# Point mutations in a minibinder against a PocR domain-containing protein

The target is a PocR domain-containing protein from Planctomycetota.

Target sequence: MEQTGQLKINSEKELISSIQIYLMDILNTHGVIYDVNGSVINEINASSYCKTLRFVSERKDLCQSYSWELSKSAIHFKRPFEDVCPGGLTLLSMPIYLYDNTVIGAHCVAISNPRRSKFCIYDIAAHFNIDAHILWDAVKKTPPILKPILKIARGQVFSTTELLSKIFTHTYALQQREAAIAEKYHCIEEFFKSQKKD

Starting binder sequence: LHELMRDGRQALRQVLAELNVEPEKANQVFDKMQELLDYYEDKYADDEEDKKAIAAEARQEVLDFAREKGLLTDEEINAVRDAFDKLLQ

Folding the sequences together gives this model.
């Protein structure tokens, strides 16, 4: 699928955003969709903790670099990966498949509560070079994800990612059809040009 | 321990991708690493033992598993080991 390089999703962006917002509202968390090159297709952040960590520290590069590395692995190995980000949140990154099992990107979602240990939060704050009390206050302001919701979180990310796969499959098919039509018009134009030269 | 194990998992993902290891083989190595993470977190949950030593042991067990199962070549194992050793510096 290297020939498709970059999937254009402008017409479907509102639908993609609505799906992500639905999921982020349930989990009160952060989610990002990457293409195979690491460009952000769409991103929704509903976590007060994650917003504070990124905005106040101005070190969102640490979060983005890690999130992309996990997602790049999911894309390359065609499987989900789960690991802990520098902010102490468990990330789940799932590949987004086309109908032919080609991976076109990844959907990376935080699926855990912030650390509740002051020691852990102060260590994270030191790593991000921000005031530990500000970060600790952000932990307290972030509504906890209840255990029953954490229990189904992976399933919710899986189901949402399958829906994204269907949207991208449809978009890809439309783009291929548009390219074929455009090529047909080009060939017709060249044919008439060659006839006139005769 | 937690941070050390995370660094090891990240290094493993990066090196196996750079070497273009077959996904089916790489996935078995990733699964073993996760198994060992779960085991050591459970066994040493409240211990104050040297976390660096525990992480190094887990990393070596992953390499031993990969060689025993024929999942990685000796060259690939050496590349992973080099990346793991770099984390200790």
């Amino acid at each position: 699928m290297e020939q498709t390089g970059q999937l254009k999703i402008n017409s479907e962006k509102e639908l993609i955003s609505s799906i992500q917002i639905y999921l982020m509202d349930i989990l009160n968390t952060h989610g990002v969709i990457y293409d195979v090159n690491g460009s952000v297709i769409n991103e929704i952040n509903a976590s007060s903790y994650c917003k504070t960590l990124r905005f106040v520290s101005e070190r969102k590069d640490l979060c983005q670099s890690y999130s992309w590395e996990l997602s790049k692995s999911a894309i390359h190995f065609k499987r989900p990966f789960e690991d802990v980000c520098p902010g102490g949140l468990t990330l789940l990154s799932m590949p987004i498949y086309l109908y032919d099992n080609t991976v076109i990107g990844a959907h990376c979602v935080a699926i855990s509560n912030p650390r509740r240990s002051k020691f852990c939060i102060y260590d994270i704050a030191a790593h991000f070079n921000i005031d530990a009390h500000i970060l600790w206050d952000a932990v307290k302001k972030t509504p906890p994800i209840l255990k029953p919701i954490l229990k189904i979180a992976r399933g919710q990310v899986f189901s949402t990612t399958e829906l994204l796969s269907k949207i991208f499959t449809h978009t890809y098919a439309l783009q291929q059809r548009e390219a074929a039509i455009a090529e047909k018009y080009h060939c017709i134009e060249e044919f008439f040009k060659s006839q006139k030269k005769d | 321990l937690h941070e050390l194990m995370r660094d090891g998992r990240q290094a493993l993902r990066q090196v196996l991708a750079e070497l273009n290891v077959e996904p089916e083989k790489a996935n078995q190595v990733f699964d073993k690493m996760q198994e060992l993470l779960d085991y050591y977190e459970d066994k040493y949950a409240d211990d104050e033992e040297d976390k660096k030593a525990i992480a190094a042991e887990a990393r070596q067990e992953v390499l031993d598993f990969a060689r025993e199962k024929g999942l990685l070549t000796d060259e690939e194992i050496n590349a992973v080991r080099d990346a793991f050793d770099k984390l200790l510096q």

The structures and binding effects described here, however plausible, are computed predictions and have not been measured.

## V21->K

With V21->K, predicted binding falls sharply from that of the starting design. Binder V21 lies in a loop and only grazes target F77. With lysine there, the binder can no longer be placed reliably on the target, so the new contacts are unknown. A long, charged side chain may be poorly tolerated beside the aromatic ring, or valine may help shape the loop. The starting sequence remains the working design.

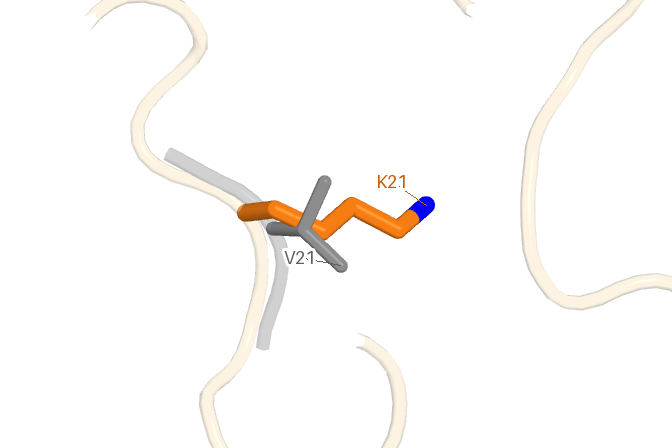
V21->K, with the old side chain in gray and the new one in orange; target residues, blue in other close-ups, are too distant to be drawn here. Dashes in these pictures mark polar contacts in a single prediction; only those that persist from model to model count as bonds in the text.

## R13->G

The R13->G mutation is predicted to weaken the interaction greatly. From helix 1 of the binder, R13 forms salt bridges with target E69 and D83 and rests against target L70, S73 and F81. Arginine suits this mixed surface because its charged tip can pair with acids while its hydrocarbon stem covers nonpolar groups. Glycine removes the whole side chain and may also loosen the helix. The variant yields no dependable model of the complex and is dropped.

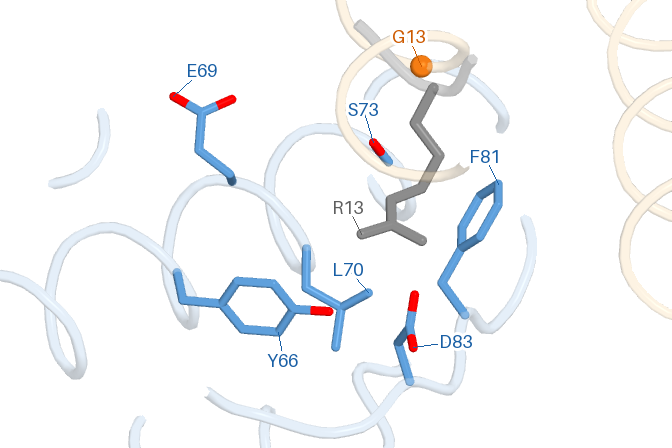
R13->G, shown with target Y66, E69, L70, S73, F81 and D83.

## R13->A

Against the working design, R13->A is a large predicted regression. Alanine makes only glancing contact with target S73 and F77, and the salt bridges at this position disappear. Nearby, binder R6 moves its hydrogen bond from the backbone of target C85 to that of V84 and settles against target D83, while binder R9 loses its packing there.

Since alanine favors helices, the similar outcomes for alanine and glycine point to the missing arginine side chain more than to backbone flexibility. R13 is retained.

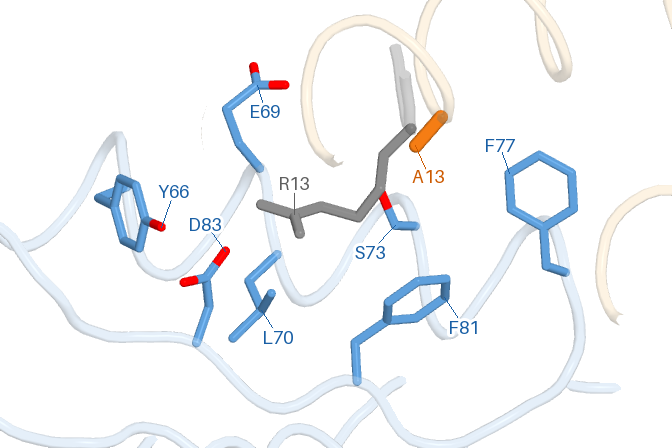
R13->A, shown with target Y66, E69, L70, S73, F77, F81 and D83.

## N27->S

With N27->S, predicted binding goes up. N27, on helix 2 of the binder, lies against R79 in a target loop. In the variant, the backbone of S27 forms a hydrogen bond with that arginine. The smaller side chain may let R79 approach the main chain, exchanging a packing contact for a directional polar one. S27 is carried forward in the working design.

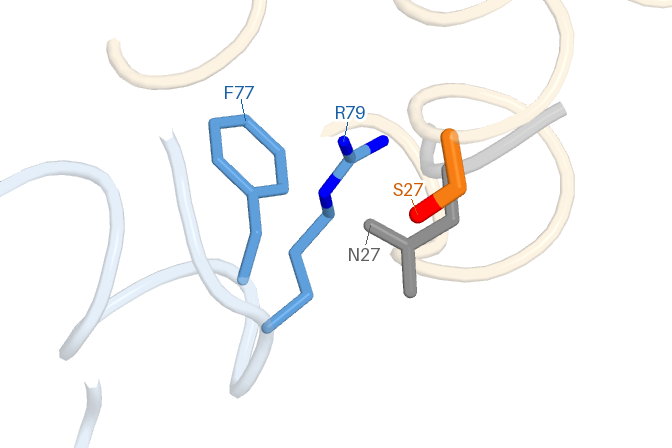
N27->S, shown with target F77 and R79.

## R13->E

The expected effect of R13->E is a much weaker interaction with the target. In the current working design, binder R13 hydrogen bonds to target Y66, forms a salt bridge with D83 and lies against L70, S73 and F81. The glutamate variant has no well-defined binding position. Reversing the charge would put an acid near target E69 and D83, so repulsion probably adds to the cost of losing arginine. The mutation is not kept.

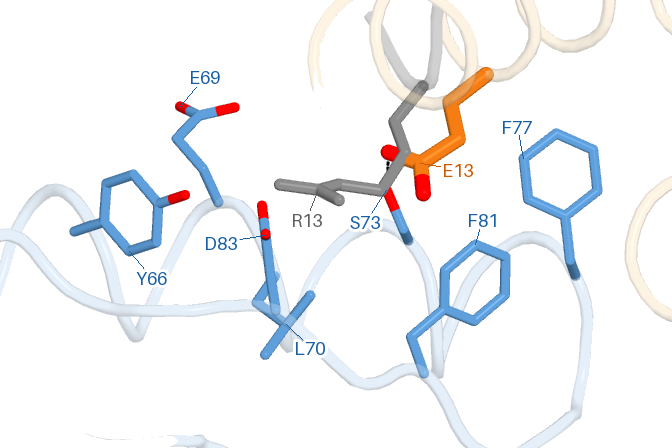
R13->E, shown with target Y66, E69, L70, S73, F77, F81 and D83.

## F30->Y

Compared with the working design, F30->Y brings essentially no change in predicted binding. F30, on binder helix 2, sits against the aromatic rings of target F77 and F81. Tyrosine keeps only the F81 contact, and the backbone hydrogen bond from binder S27 to target R79 is also lost.

Meanwhile, binder R6, R13 and Q14 gain packing against target C85, D83 and E69, respectively. These gains on helix 1 may offset the losses on helix 2. The working design keeps F30.

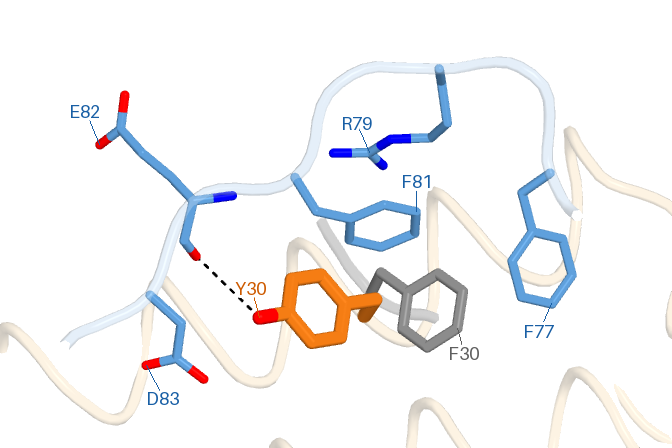
F30->Y, shown with target F77, R79, F81, E82 and D83.

## H2->M

With H2->M, predicted binding stays about where it was. Binder position 2 is at the beginning of helix 1, and neither histidine nor methionine holds a persistent contact with the target in these models. A flexible hydrophobic side chain presumably offers little without a surface to settle against. H2 stays in the working design.

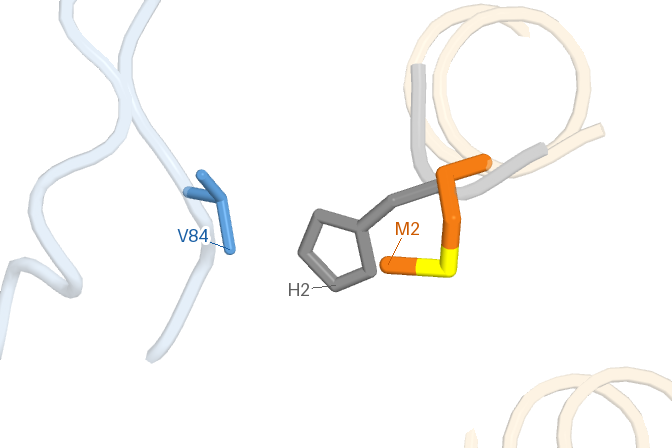
H2->M, shown with target V84.

## D31->E

The D31->E mutation weakens the modelled interaction. On binder helix 2, D31 forms a salt bridge with target R79, whereas glutamate makes only marginal contact with it. The charge is the same, so the likely cause is geometry: the additional methylene group may carry the carboxylate out of position for pairing with the arginine. D31 is retained.

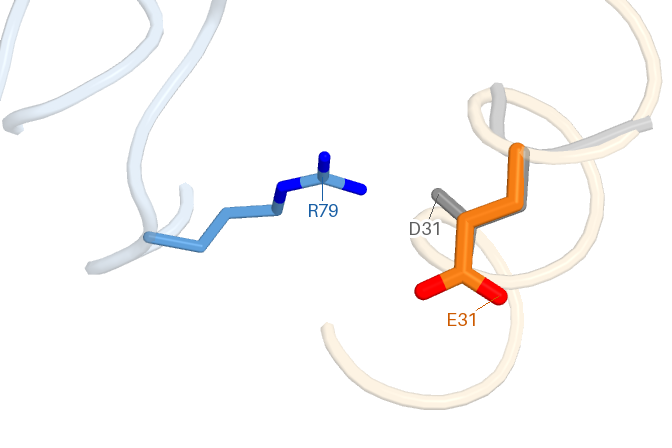
D31->E, shown with target R79.

## R13->K

Relative to the working design, R13->K is a large step down in predicted binding. Lysine preserves the salt bridge to target D83 and the contact with F81, but gives up the hydrogen bond to Y66 and the packing against L70 and S73. The losses extend along helix 1, where binder R6 and Q10 no longer rest against target Y66, and R6 loses its hydrogen bond to the target C85 backbone.

Positive charge alone therefore seems insufficient. The broad guanidinium group of arginine can engage several neighbors at once, which may also hold the helix in place. The variant is set aside.

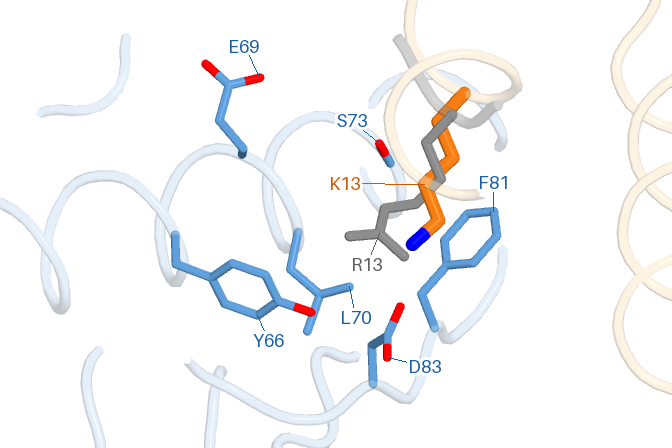
R13->K, shown with target Y66, E69, L70, S73, F81 and D83.

## D31->W

With D31->W, computed binding drops steeply. Tryptophan cannot replace the salt bridge between binder D31 and target R79, and no reliable bound arrangement emerges. The penalty is larger than for glutamate, plausibly because this mutation both removes the charge and introduces a bulky ring beside the target loop. The working design is unchanged.

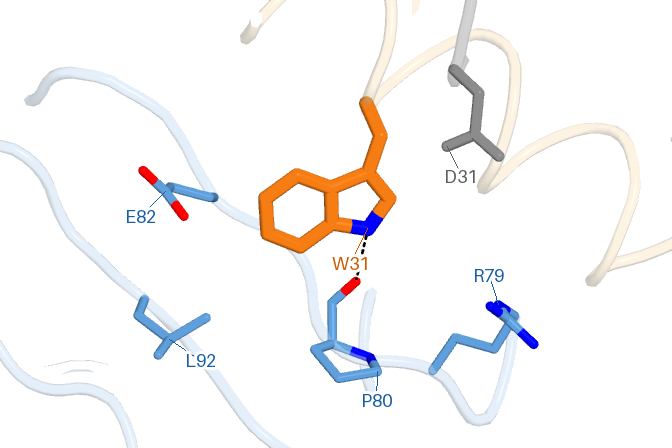
D31->W, shown with target R79, P80, E82 and L92.

## L16->I

The predicted effect of L16->I is to weaken the interaction. L16, on binder helix 1, only brushes target F77, and isoleucine makes fuller contact with that ring. However, binder P23 loses its own contact with F77, and binder R13 loses its packing against target L70.

Isoleucine branches close to the backbone and may shift how the helix is seated, so that a local gain costs more elsewhere. L16 is kept.

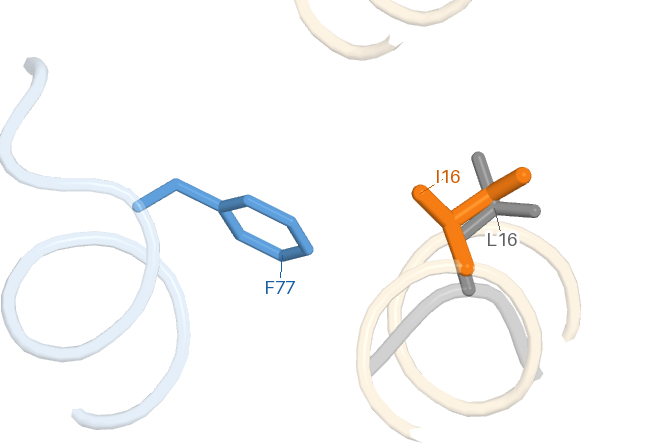
L16->I, shown with target F77.

## H2->V

Set against the working design, H2->V makes no appreciable difference to predicted binding. Like histidine and methionine, valine finds no lasting target contact from this end of helix 1. Binder R6 gains a hydrogen bond to the backbone of target V84, but with no evident overall benefit. The mutation is not carried forward.

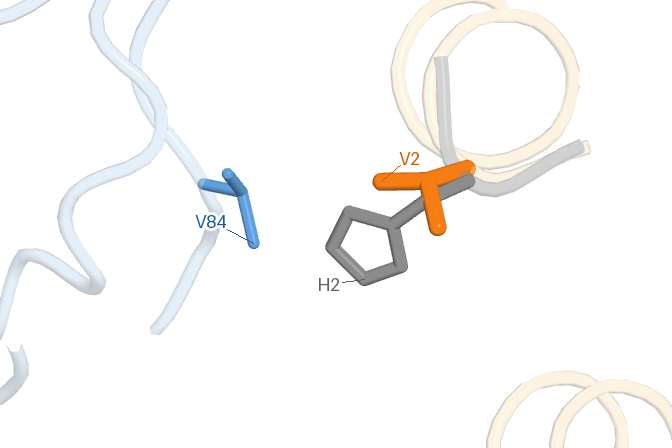
H2->V, shown with target V84.

## A17->L

With A17->L, predicted binding rises. A17, on binder helix 1, rests against H76 and F77 of a target helix. Leucine maintains those contacts and also reaches target K72, while N20 in the adjoining binder loop gains a hydrogen bond to target H76.

The larger nonpolar side chain probably fills space that alanine leaves open between the rings and the hydrocarbon portion of K72. L17 joins S27 in the working design.

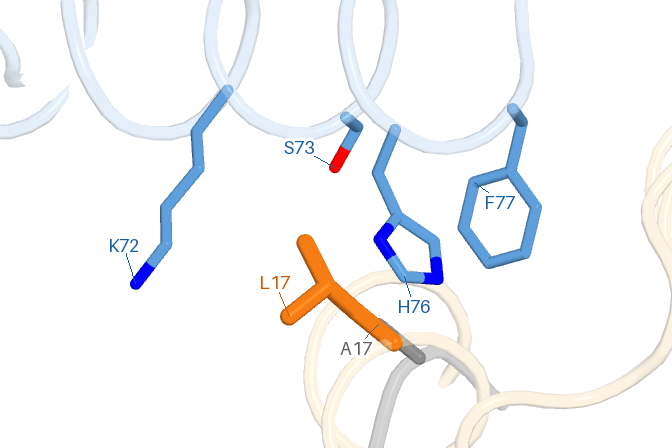
A17->L, shown with target K72, S73, H76 and F77.

## L17->K

The L17->K mutation is expected to weaken the interaction relative to the new working design. Lysine still lies against target K72, H76 and F77, but it brings a positive charge close to that of K72. The hydrogen bond between binder N20 and target H76 also disappears. Because the packing partners are unchanged, charge repulsion and the lost bond are the likely explanation. L17 is retained.

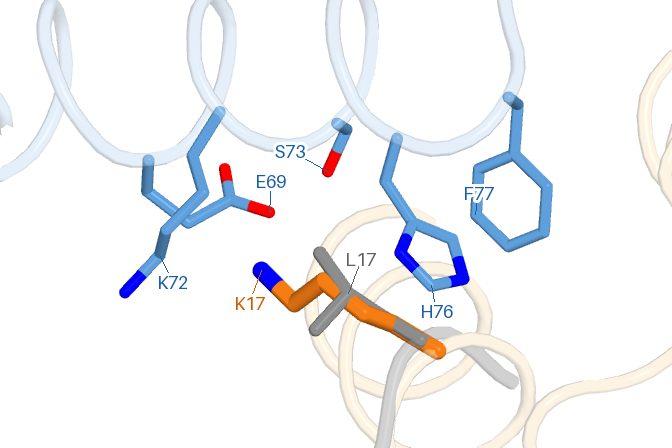
L17->K, shown with target E69, K72, S73, H76 and F77.

## L37->S

Against the working design, L37->S is a predicted improvement. Position 37 lies on binder helix 2, and neither leucine nor serine is in sustained contact with the target. The changes occur on helix 1: binder H2 now lies against target K118 and F119, and binder R6 gains a hydrogen bond to the target V84 backbone. In exchange, binder R6 and R13 lose their packing against target Y66 and S73, respectively.

Contacts at position 37 do not explain the result, although a small rearrangement of the binder helices is possible. S37 is carried forward.

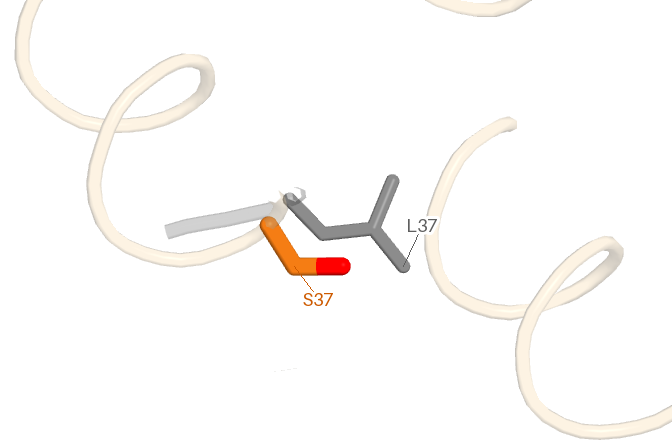
L37->S, with no target residue near enough to be drawn.

## A17->L, N27->S and L37->S combined

The best design overall carries A17->L, N27->S and L37->S. It is predicted to bind far better than the starting design, and its interface is modelled with confidence.

Final binder sequence: LHELMRDGRQALRQVLLELNVEPEKASQVFDKMQELSDYYEDKYADDEEDKKAIAAEARQEVLDFAREKGLLTDEEINAVRDAFDKLLQ

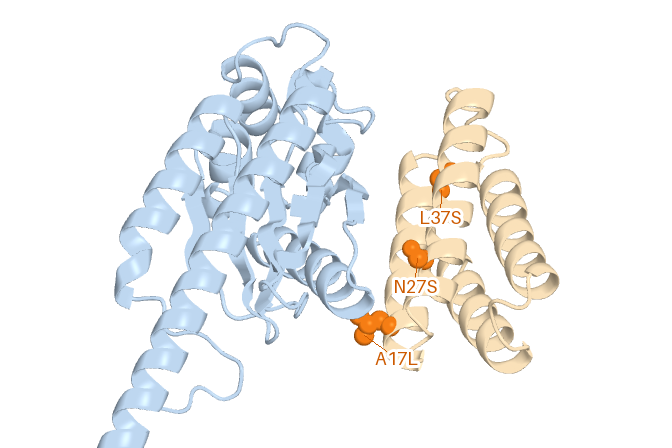
The final complex, with the target in pale blue, the binder in pale orange and the side chains that differ from the start as orange spheres.

## What the predictions favor for this target

On binder helix 1, the predictions strongly favor arginine at position 13. In the final model it pairs with target E69 and D83, hydrogen bonds to Y66 and lies against L70 and F81. Glycine, alanine, glutamate and even lysine all carry large predicted penalties. Position 17 favors a nonpolar side chain such as leucine, which spans target K72, H76 and F77. Binder R6, R9 and Q10 add polar contacts with the target V84 and C85 backbone, D83 and E69, respectively, although no variant tests them directly.

On helix 2, serine is preferred to asparagine at position 27, and aspartate to glutamate or tryptophan at position 31. Both preferred residues engage target R79. Position 30 accepts either phenylalanine or tyrosine against target F81. Serine is favored over leucine at position 37, apparently through an indirect effect. Back on helix 1, position 2 tolerates methionine and valine, but those variants precede the contacts that H2 makes in the final model.

The predictions argue against lysine at binder positions 17 and 21, isoleucine in place of L16, and any of the tested replacements for R13 or D31. Overall, they favor a binder that covers the target surface around H76, F77 and F81 with nonpolar side chains and meets the neighboring charges with partners matched in length and shape as well as charge.